# Designing a minibinder against a Cellulomonas SAF domain

A surface of short strands and loops poses a mixed chemical problem. Its exposed backbone groups need hydrogen-bond partners once water is displaced, its small nonpolar side chains offer little area to bury, and its charges can attract or repel a partner. Here such a surface belongs to a SAF domain-containing protein from Cellulomonas, and the binder has 66 residues. All structures and binding changes are computed, reflecting a model's assessment of each variant's interface rather than a measurement.

Target sequence: MARGVGQRPHAVVVLARDVPYGATLTEQDLTVGDVALDPTIESIPAEQLEGLVGQVAGATLVVGSVLAPAQVGPAGPPLAGEVLVPLPLEPARMPAGGLTAGDRLLVVDTPAAQAEPPKETPVTLEASVARVGAPDLNGVVVVDLVAAAEDGPALAARAATGRFALVVLPAGEER

Starting binder: DRRERFARVLRRMIRRVRRELRDSDDGRVTVRVRSGGYDYVLRARRDDDDGDPDVFLEGVRIRPRQ

Co-folded model of the target and the binder:
Amino acid sequence: MARGVGQRPHAVVVLARDVPYGATLTEQDLTVGDVALDPTIESIPAEQLEGLVGQVAGATLVVGSVLAPAQVGPAGPPLAGEVLVPLPLEPARMPAGGLTAGDRLLVVDTPAAQAEPPKETPVTLEASVARVGAPDLNGVVVVDLVAAAEDGPALAARAATGRFALVVLPAGEER
Amino acid sequence: DRRERFARVLRRMIRRVRRELRDSDDGRVTVRVRSGGYDYVLRARRDDDDGDPDVFLEGVRIRPRQ
Repeated sequence: MARGVGQRPHAVVVLARDVPYGATLTEQDLTVGDVALDPTIESIPAEQLEGLVGQVAGATLVVGSVLAPAQVGPAGPPLAGEVLVPLPLEPARMPAGGLTAGDRLLVVDTPAAQAEPPKETPVTLEASVARVGAPDLNGVVVVDLVAAAEDGPALAARAATGRFALVVLPAGEER
Repeated sequence: DRRERFARVLRRMIRRVRRELRDSDDGRVTVRVRSGGYDYVLRARRDDDDGDPDVFLEGVRIRPRQ
């Protein structure tokens, strides 16, 4: 009587584990879910799962979420409209918890050494971490930052002068 | 909007999965929630490669309650 054998009308790709922004998808990152949601929620049919392996996460992907086509692509960062700016960090400038791909940052312009604090709110630029390099012989770590293309020159200037401070933004809801 | 609401339910369920996995004898849990006219079922196992219990999601089912 149940002759609809093999029919899974809502089988879609779901994240089996967290995947950081910029990471390449593997088979272990993906699973199939039986998900019957509002049709306006974008999804990828389960039969397309194998074609996703080797694609790159264009957003931080959270375990259990339904993967949307806009969240993956064939190219890693920087994506269209973005630029990548390398930022060398001395060990003392690295946050104690470290940085990982997908971390969101504010790069805060710091003034030249002066007697007075600045009277105006410092200029800030938003960026995300694309990757964190290995420490060199002096412990310096190069962090590749991704930012909007229009912010690239300003971010590069701060990287060159070292007149910046980092603020680590929330990556998302934690326990 | 609807995608965000769905995501909030899943984040809450994953937090519950992490708590229950800590107490699970066989390192597996199934969590069921009814929310917003949908039934959610998550099956997960403990991924024990150091540190906090990591979640590996083995299966998901989300269906309208009807």

In the starting model, the binder's third strand makes backbone hydrogen bonds to target A16, D34 and A36, while its first helix lies against target L37, D38, V63 and V66. Binder R2, R11 and D47 form salt bridges with target D38, E173 and R17, respectively, and binder R61 and R63 both pair with target D34.

Each variant is made from the baseline, the best design up to that point, and compared with it. Mutations are always in the binder.

## R2->E and G59->D

This variant scores below the starting design. The model cannot place it reliably, so only the old contacts are available as evidence. Binder R2 pairs with target D38, and glutamate would plausibly turn that attraction into repulsion. G59->D adds another acid where the third strand grazes target V32. Neither mutation is kept.

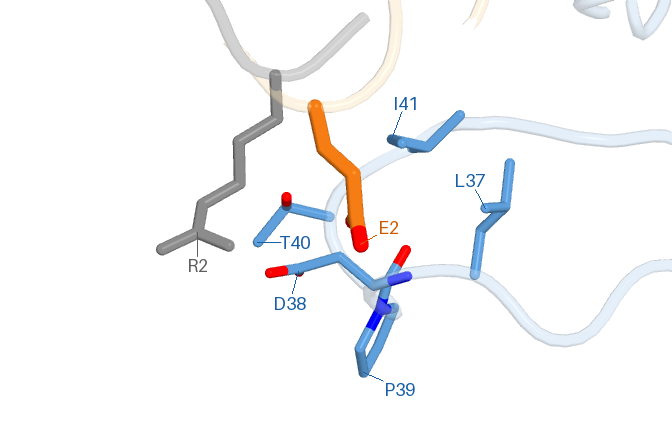
R2->E, overlaid on the earlier pose near target L37, D38 and I41, with the old side chain gray, the new one orange and target residues blue. These views use one predicted model apiece and draw its polar contacts as dashes; the description keeps to bonds found in a majority of the models.

## R2->D and V55->T

The calculation strongly disfavors this pair, and the baseline stands. With no dependable pose, the likeliest explanation is again an acid facing target D38. Binder V55 only brushes target A16 and R17, although threonine there may also contribute.

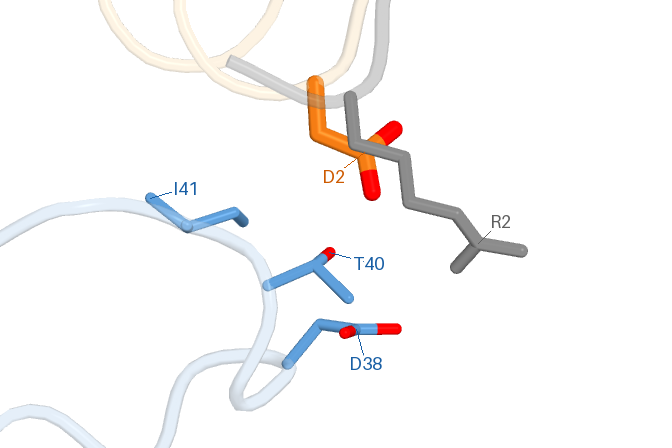
R2->D beside target D38, T40 and I41.

## R2->E, E4->R, V33->F and E58->N

Together these mutations are predicted to be highly deleterious and are dropped. The binder's placement is uncertain. Its E4 and V33 have no stable target contact in the baseline, and E58 hardly reaches target T31. Charge reversal opposite target D38 is the obvious suspect, though a bulky phenylalanine could also disturb the binder's fold.

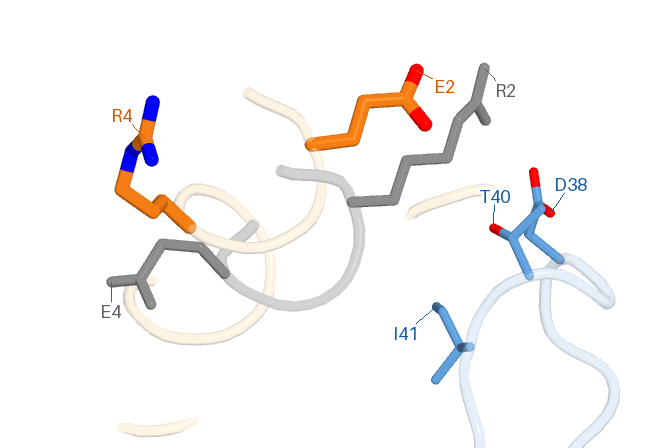
R2->E and E4->R overlaid on the earlier pose, with target D38, T40 and I41.

## R11->F, Y38->M, D47->R and R63->E

This variant scores far below the baseline, which is retained. No reliable complex emerges. The mutations remove the binder side chains that pair with target E173, R17 and D34, putting like charges opposite the latter two, and replace the tyrosine resting on target L37. Their individual costs cannot be separated.

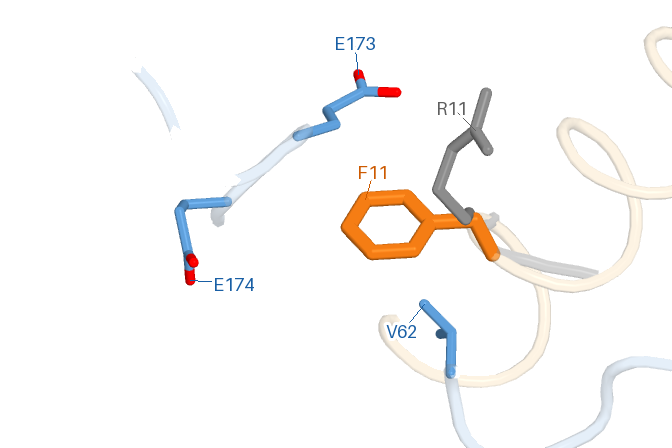
R11->F overlaid on the earlier pose near target V62, E173 and E174.

## R11->L and D47->E

Binding is predicted to weaken greatly, so both mutations are discarded. Leucine cannot replace binder R11's salt bridge to target E173, whereas glutamate preserves the charge facing target R17. That makes R11->L the more likely cause, but there is no trustworthy pose to confirm it.

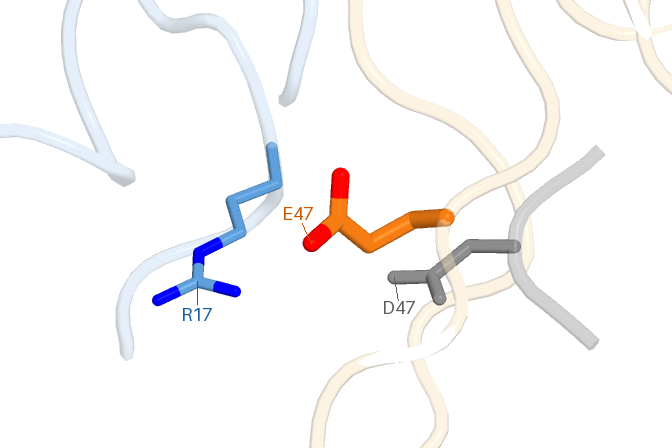
D47->E beside target R17.

## R2->Q and V60->L

The calculation favors this variant, and it becomes the baseline. Binder Q2 gives up the salt bridge but hydrogen-bonds to the backbone of target A36 and D38 and lies against L37, D38 and I41. Binder L60 keeps its backbone bond to target D34, and its longer side chain reaches V35.

Binder L57 and I62 lose their packing on target V63 and L37, respectively. The new contacts apparently outweigh this, though either mutation could supply the gain.

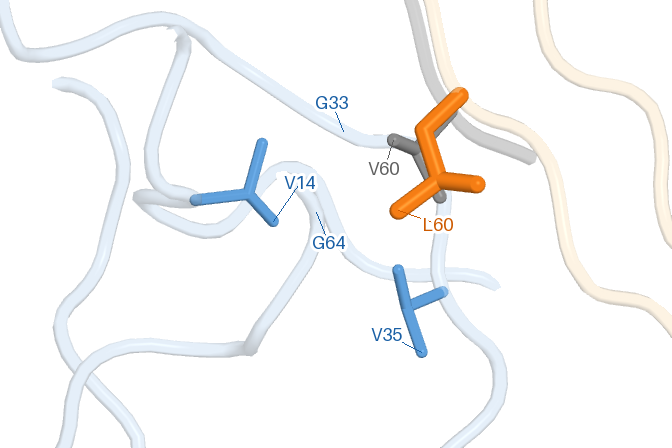
V60->L among target V14, G33, V35 and G64.

## Y38->H and P64->D

By the model, this variant is much less likely to bind, and it is set aside without a convincing pose. Binder P64 rests on target A36, which Y38 just touches. Aspartate would put a charge against that nonpolar residue and remove proline's backbone constraint, either of which could be costly.

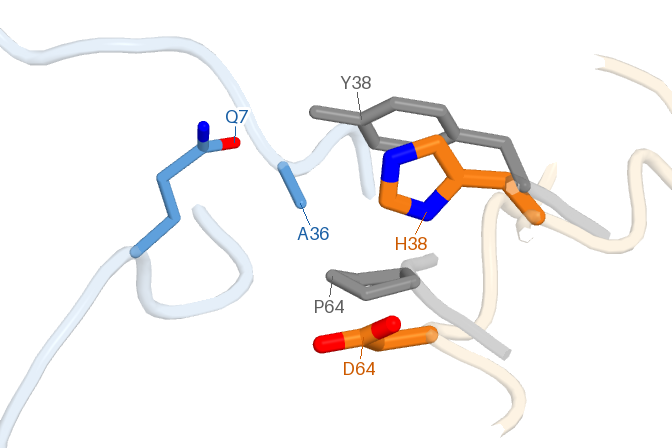
Y38->H and P64->D overlaid on the earlier pose near target Q7 and A36.

## Q2->R and R61->L

This pair is predicted to be strongly deleterious and is not carried forward. The pose is unresolved. Binder Q2's hydrogen bonds to the target backbone are put at risk, and leucine cannot reproduce R61's salt bridge with target D34. Since arginine at position 2 is compatible with the starting complex, suspicion leans toward R61->L.

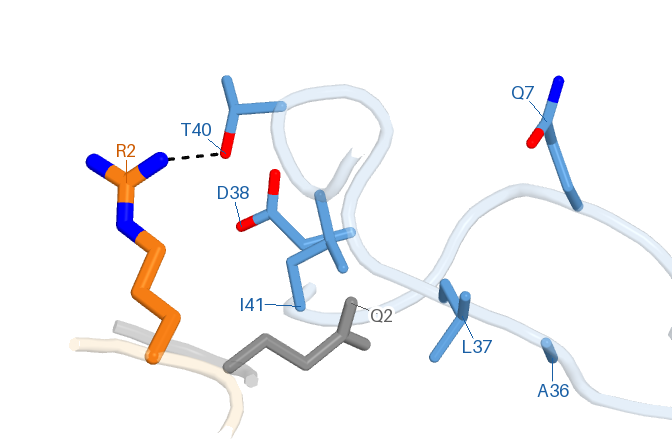
Q2->R near target A36, L37, D38 and I41.

## R3->Q and P64->Q

The variant falls far below the baseline in score and is rejected. The model settles on no clear arrangement. Binder R3 donates hydrogen bonds to the backbone of target E42 and V66, which a shorter glutamine may not reach. Replacing binder P64 also changes the packing on target A36, so both explanations remain open.

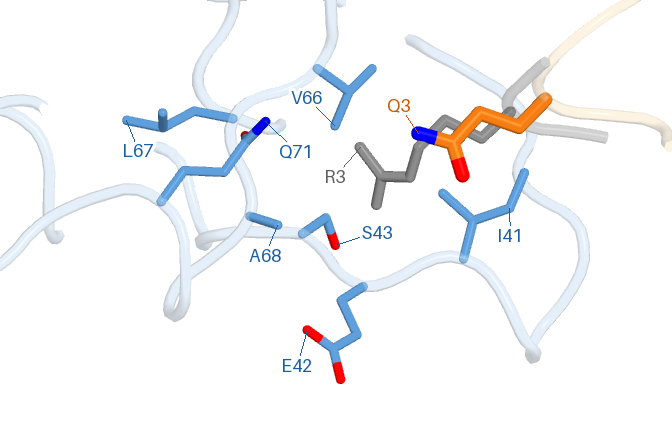
R3->Q near target I41, E42 and V66.

## L57->V and L60->H

A large loss of binding is predicted, leaving the baseline unchanged. Both positions lie in the binder's pairing strand, with L57 against target A16 and L60 against V35. Valine preserves nonpolar character, while histidine brings a polar ring to a hydrophobic contact. L60->H is thus the more plausible culprit, although no reliable pose supports the inference.

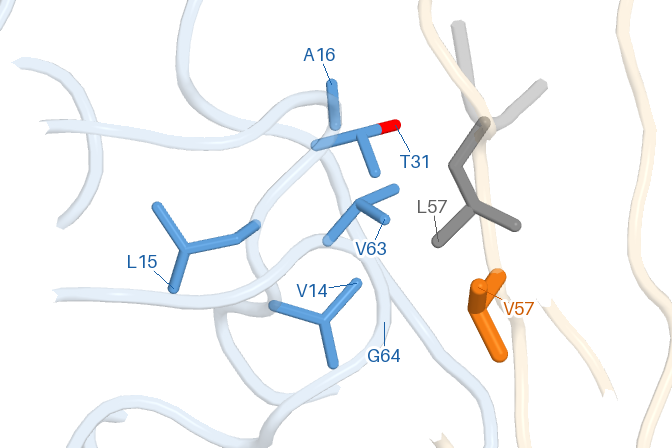
L57->V overlaid on the earlier pose among target V14, A16, V63 and G64.

## Q2->R and F56->V

This variant scores above the baseline and replaces it. Binder R2 recovers the salt bridge to target D38 at the expense of glutamine's backbone bonds. Binder F56 lies against target R17, whereas the smaller valine only skims A16 and R17.

Elsewhere, binder Y38 gains a hydrogen bond to the backbone of target D38, L57 meets target G64, and I62 regains target L37. Valine suits strands and may help the binder settle, but its contribution is not isolated.

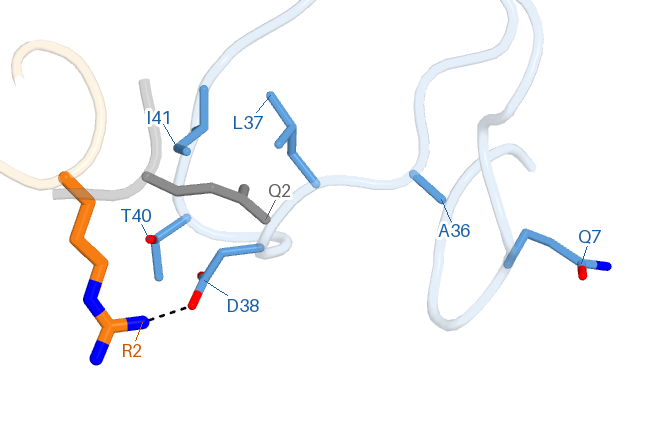
Q2->R near target A36, L37, D38 and I41.

## E4->R and L60->V

The calculation disfavors this pair by a wide margin, and neither mutation is kept. Binder position 4 has no stable target contact before or after. At position 60, valine retains the backbone bond to target D34 but loses leucine's packing on V14 and V35.

Binder Y38's hydrogen bond also disappears, and L57 shifts from target G64 to V63. The simplest inference is that valine is too short to fill the nonpolar space.

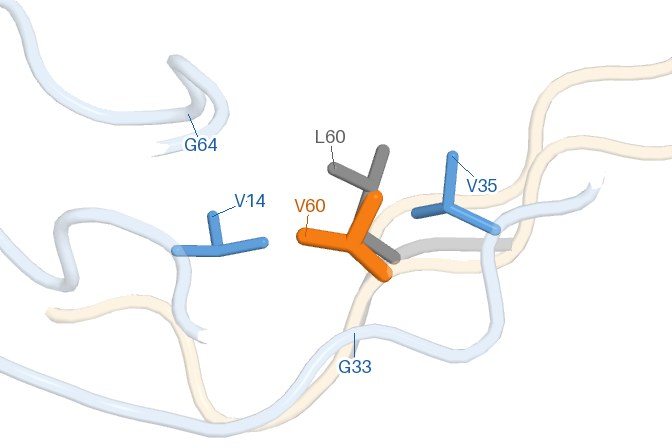
L60->V among target V14, G33, V35 and G64.

## R2->Q, F6->Y, L10->N and L57->V

These mutations are predicted to strengthen binding, and together they form the new baseline. Binder Y6 trades phenylalanine's packing on target L37 and I41 for contact with S65 and a hydrogen bond to the G64 backbone. Binder N10 bonds to the V63 backbone and rests on G64, which leucine scarcely reaches. Both polar side chains thus find partners on the same target loop.

Binder Q2 lies against target D38 and I41 without a salt bridge. Binder V57 keeps the backbone bond to target A16 and packs against V63 in place of V14 and G64. Binder E58 and R63 gain hydrogen bonds to target T31 and D34, respectively, while R61 lets go of D34 and R3 loses its bond to V66. The gain belongs to the combination.

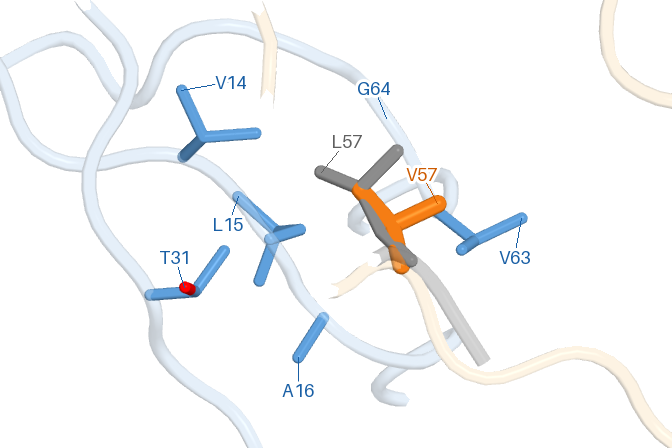
L57->V among target V14, A16, V63 and G64.

## Q2->R and I14->F

This variant is predicted to be deleterious, so the baseline holds. Binder R2 restores the salt bridge with target D38, and F14 extends the packing from target V63 to G64, while binder P64 loses target A36. The contacts do not clearly explain the decline, though the larger ring may shift the helix.

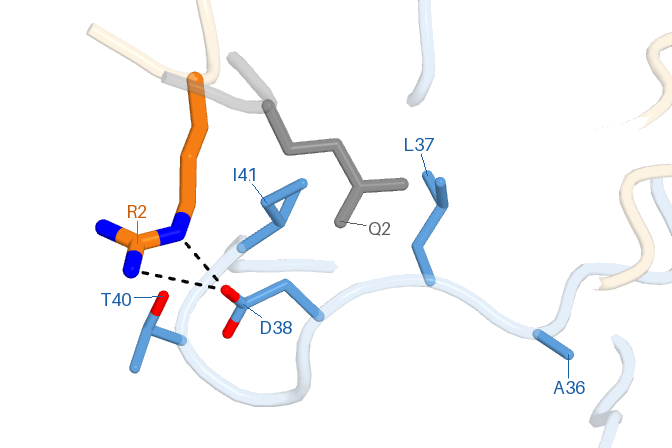
Q2->R near target L37, D38 and I41.

## Q2->E, N10->L, V57->L and L60->V

The model rates this variant much less likely to bind, and it is discarded. Binder E2 sits close to the like charge of target D38. L10 cannot make asparagine's hydrogen bond to target V63, and V60 loses the packing on target V14 and V35. Binder L57 keeps the same contacts as valine, so the other mutations are the likelier causes.

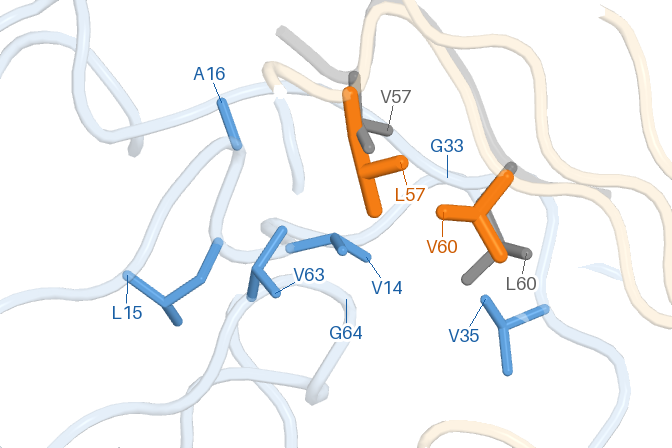
V57->L and L60->V near target V14, A16, V35 and V63.

## R3->F and D47->E

This pair is predicted to be neutral and is not adopted. Binder R3 by now only grazes target I41 and E42, so phenylalanine has little to disrupt. Binder E47 keeps the salt bridge to target R17, which supports the suspicion that R11->L drives the earlier loss involving D47->E.

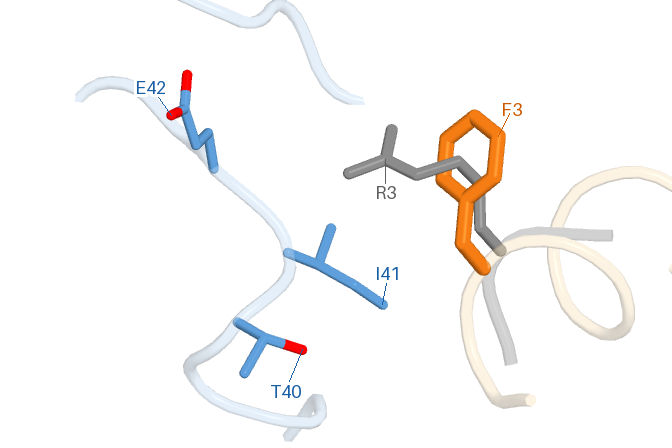
R3->F near target T40, I41 and E42.

## E4->Q, Y6->F, V56->M and L60->I

The variant scores about level with the baseline, which stays. Binder F6 loses the hydrogen bond to target G64 but gains packing on V66. M56 adds contact with target A16, and I60 keeps V14 while losing V35. Q4 gives up a marginal contact with target R175. Small gains and losses may cancel, so tyrosine's hydroxyl does not appear essential.

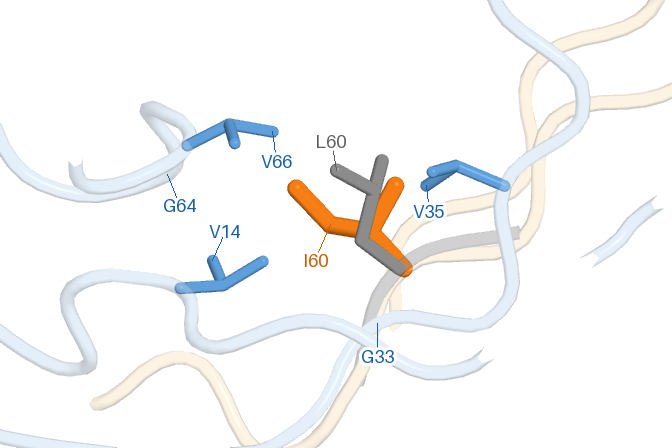
L60->I among target V14, V35, G64 and V66.

## What this target wants from a binder

The best design carries R2->Q, F6->Y, L10->N, F56->V, L57->V and V60->L. It scores far above the start, and its interface is predicted with confidence.

Final binder: DQRERYARVNRRMIRRVRRELRDSDDGRVTVRVRSGGYDYVLRARRDDDDGDPDVVVEGLRIRPRQ

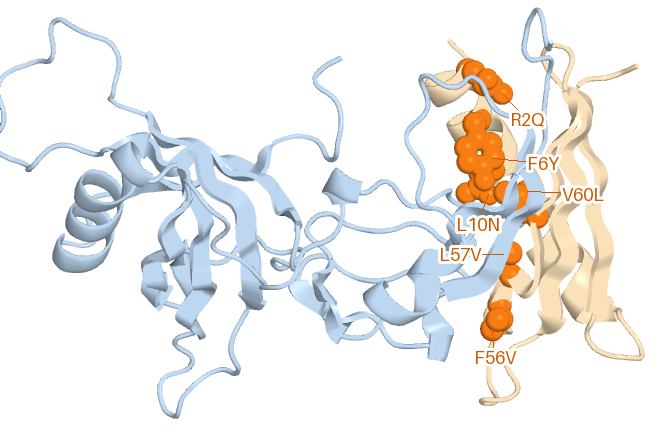
The final complex, with the target pale blue, the binder pale orange and side chains that differ from the start as orange spheres.

The predictions favor a strand whose backbone, at binder positions 57, 60 and 62, pairs with target A16, D34 and A36. Its side chains should be nonpolar: valine or leucine at 57, isoleucine at 62, and at 60 a residue long enough to reach target V14 or V35. Leucine is the best supported there, and isoleucine appears tolerated.

On the helix, the favored combination has an aromatic residue at 6, asparagine at 10 to bond to the target's V63 backbone, and isoleucine at 14. Position 2 accepts glutamine or arginine, depending on the other mutations. At the edges, the preferred models keep an acid at binder 47 facing target R17, arginine at 63 facing target D34, and proline at 64 on target A36.

The calculations argue against an acid at binder position 2, opposite target D38, and against shortening L60 to valine or making it polar. Variants replacing binder R11, R61 or P64 also score poorly. Because every mutation is tested alongside others, all of these preferences are inferences from predicted combinations.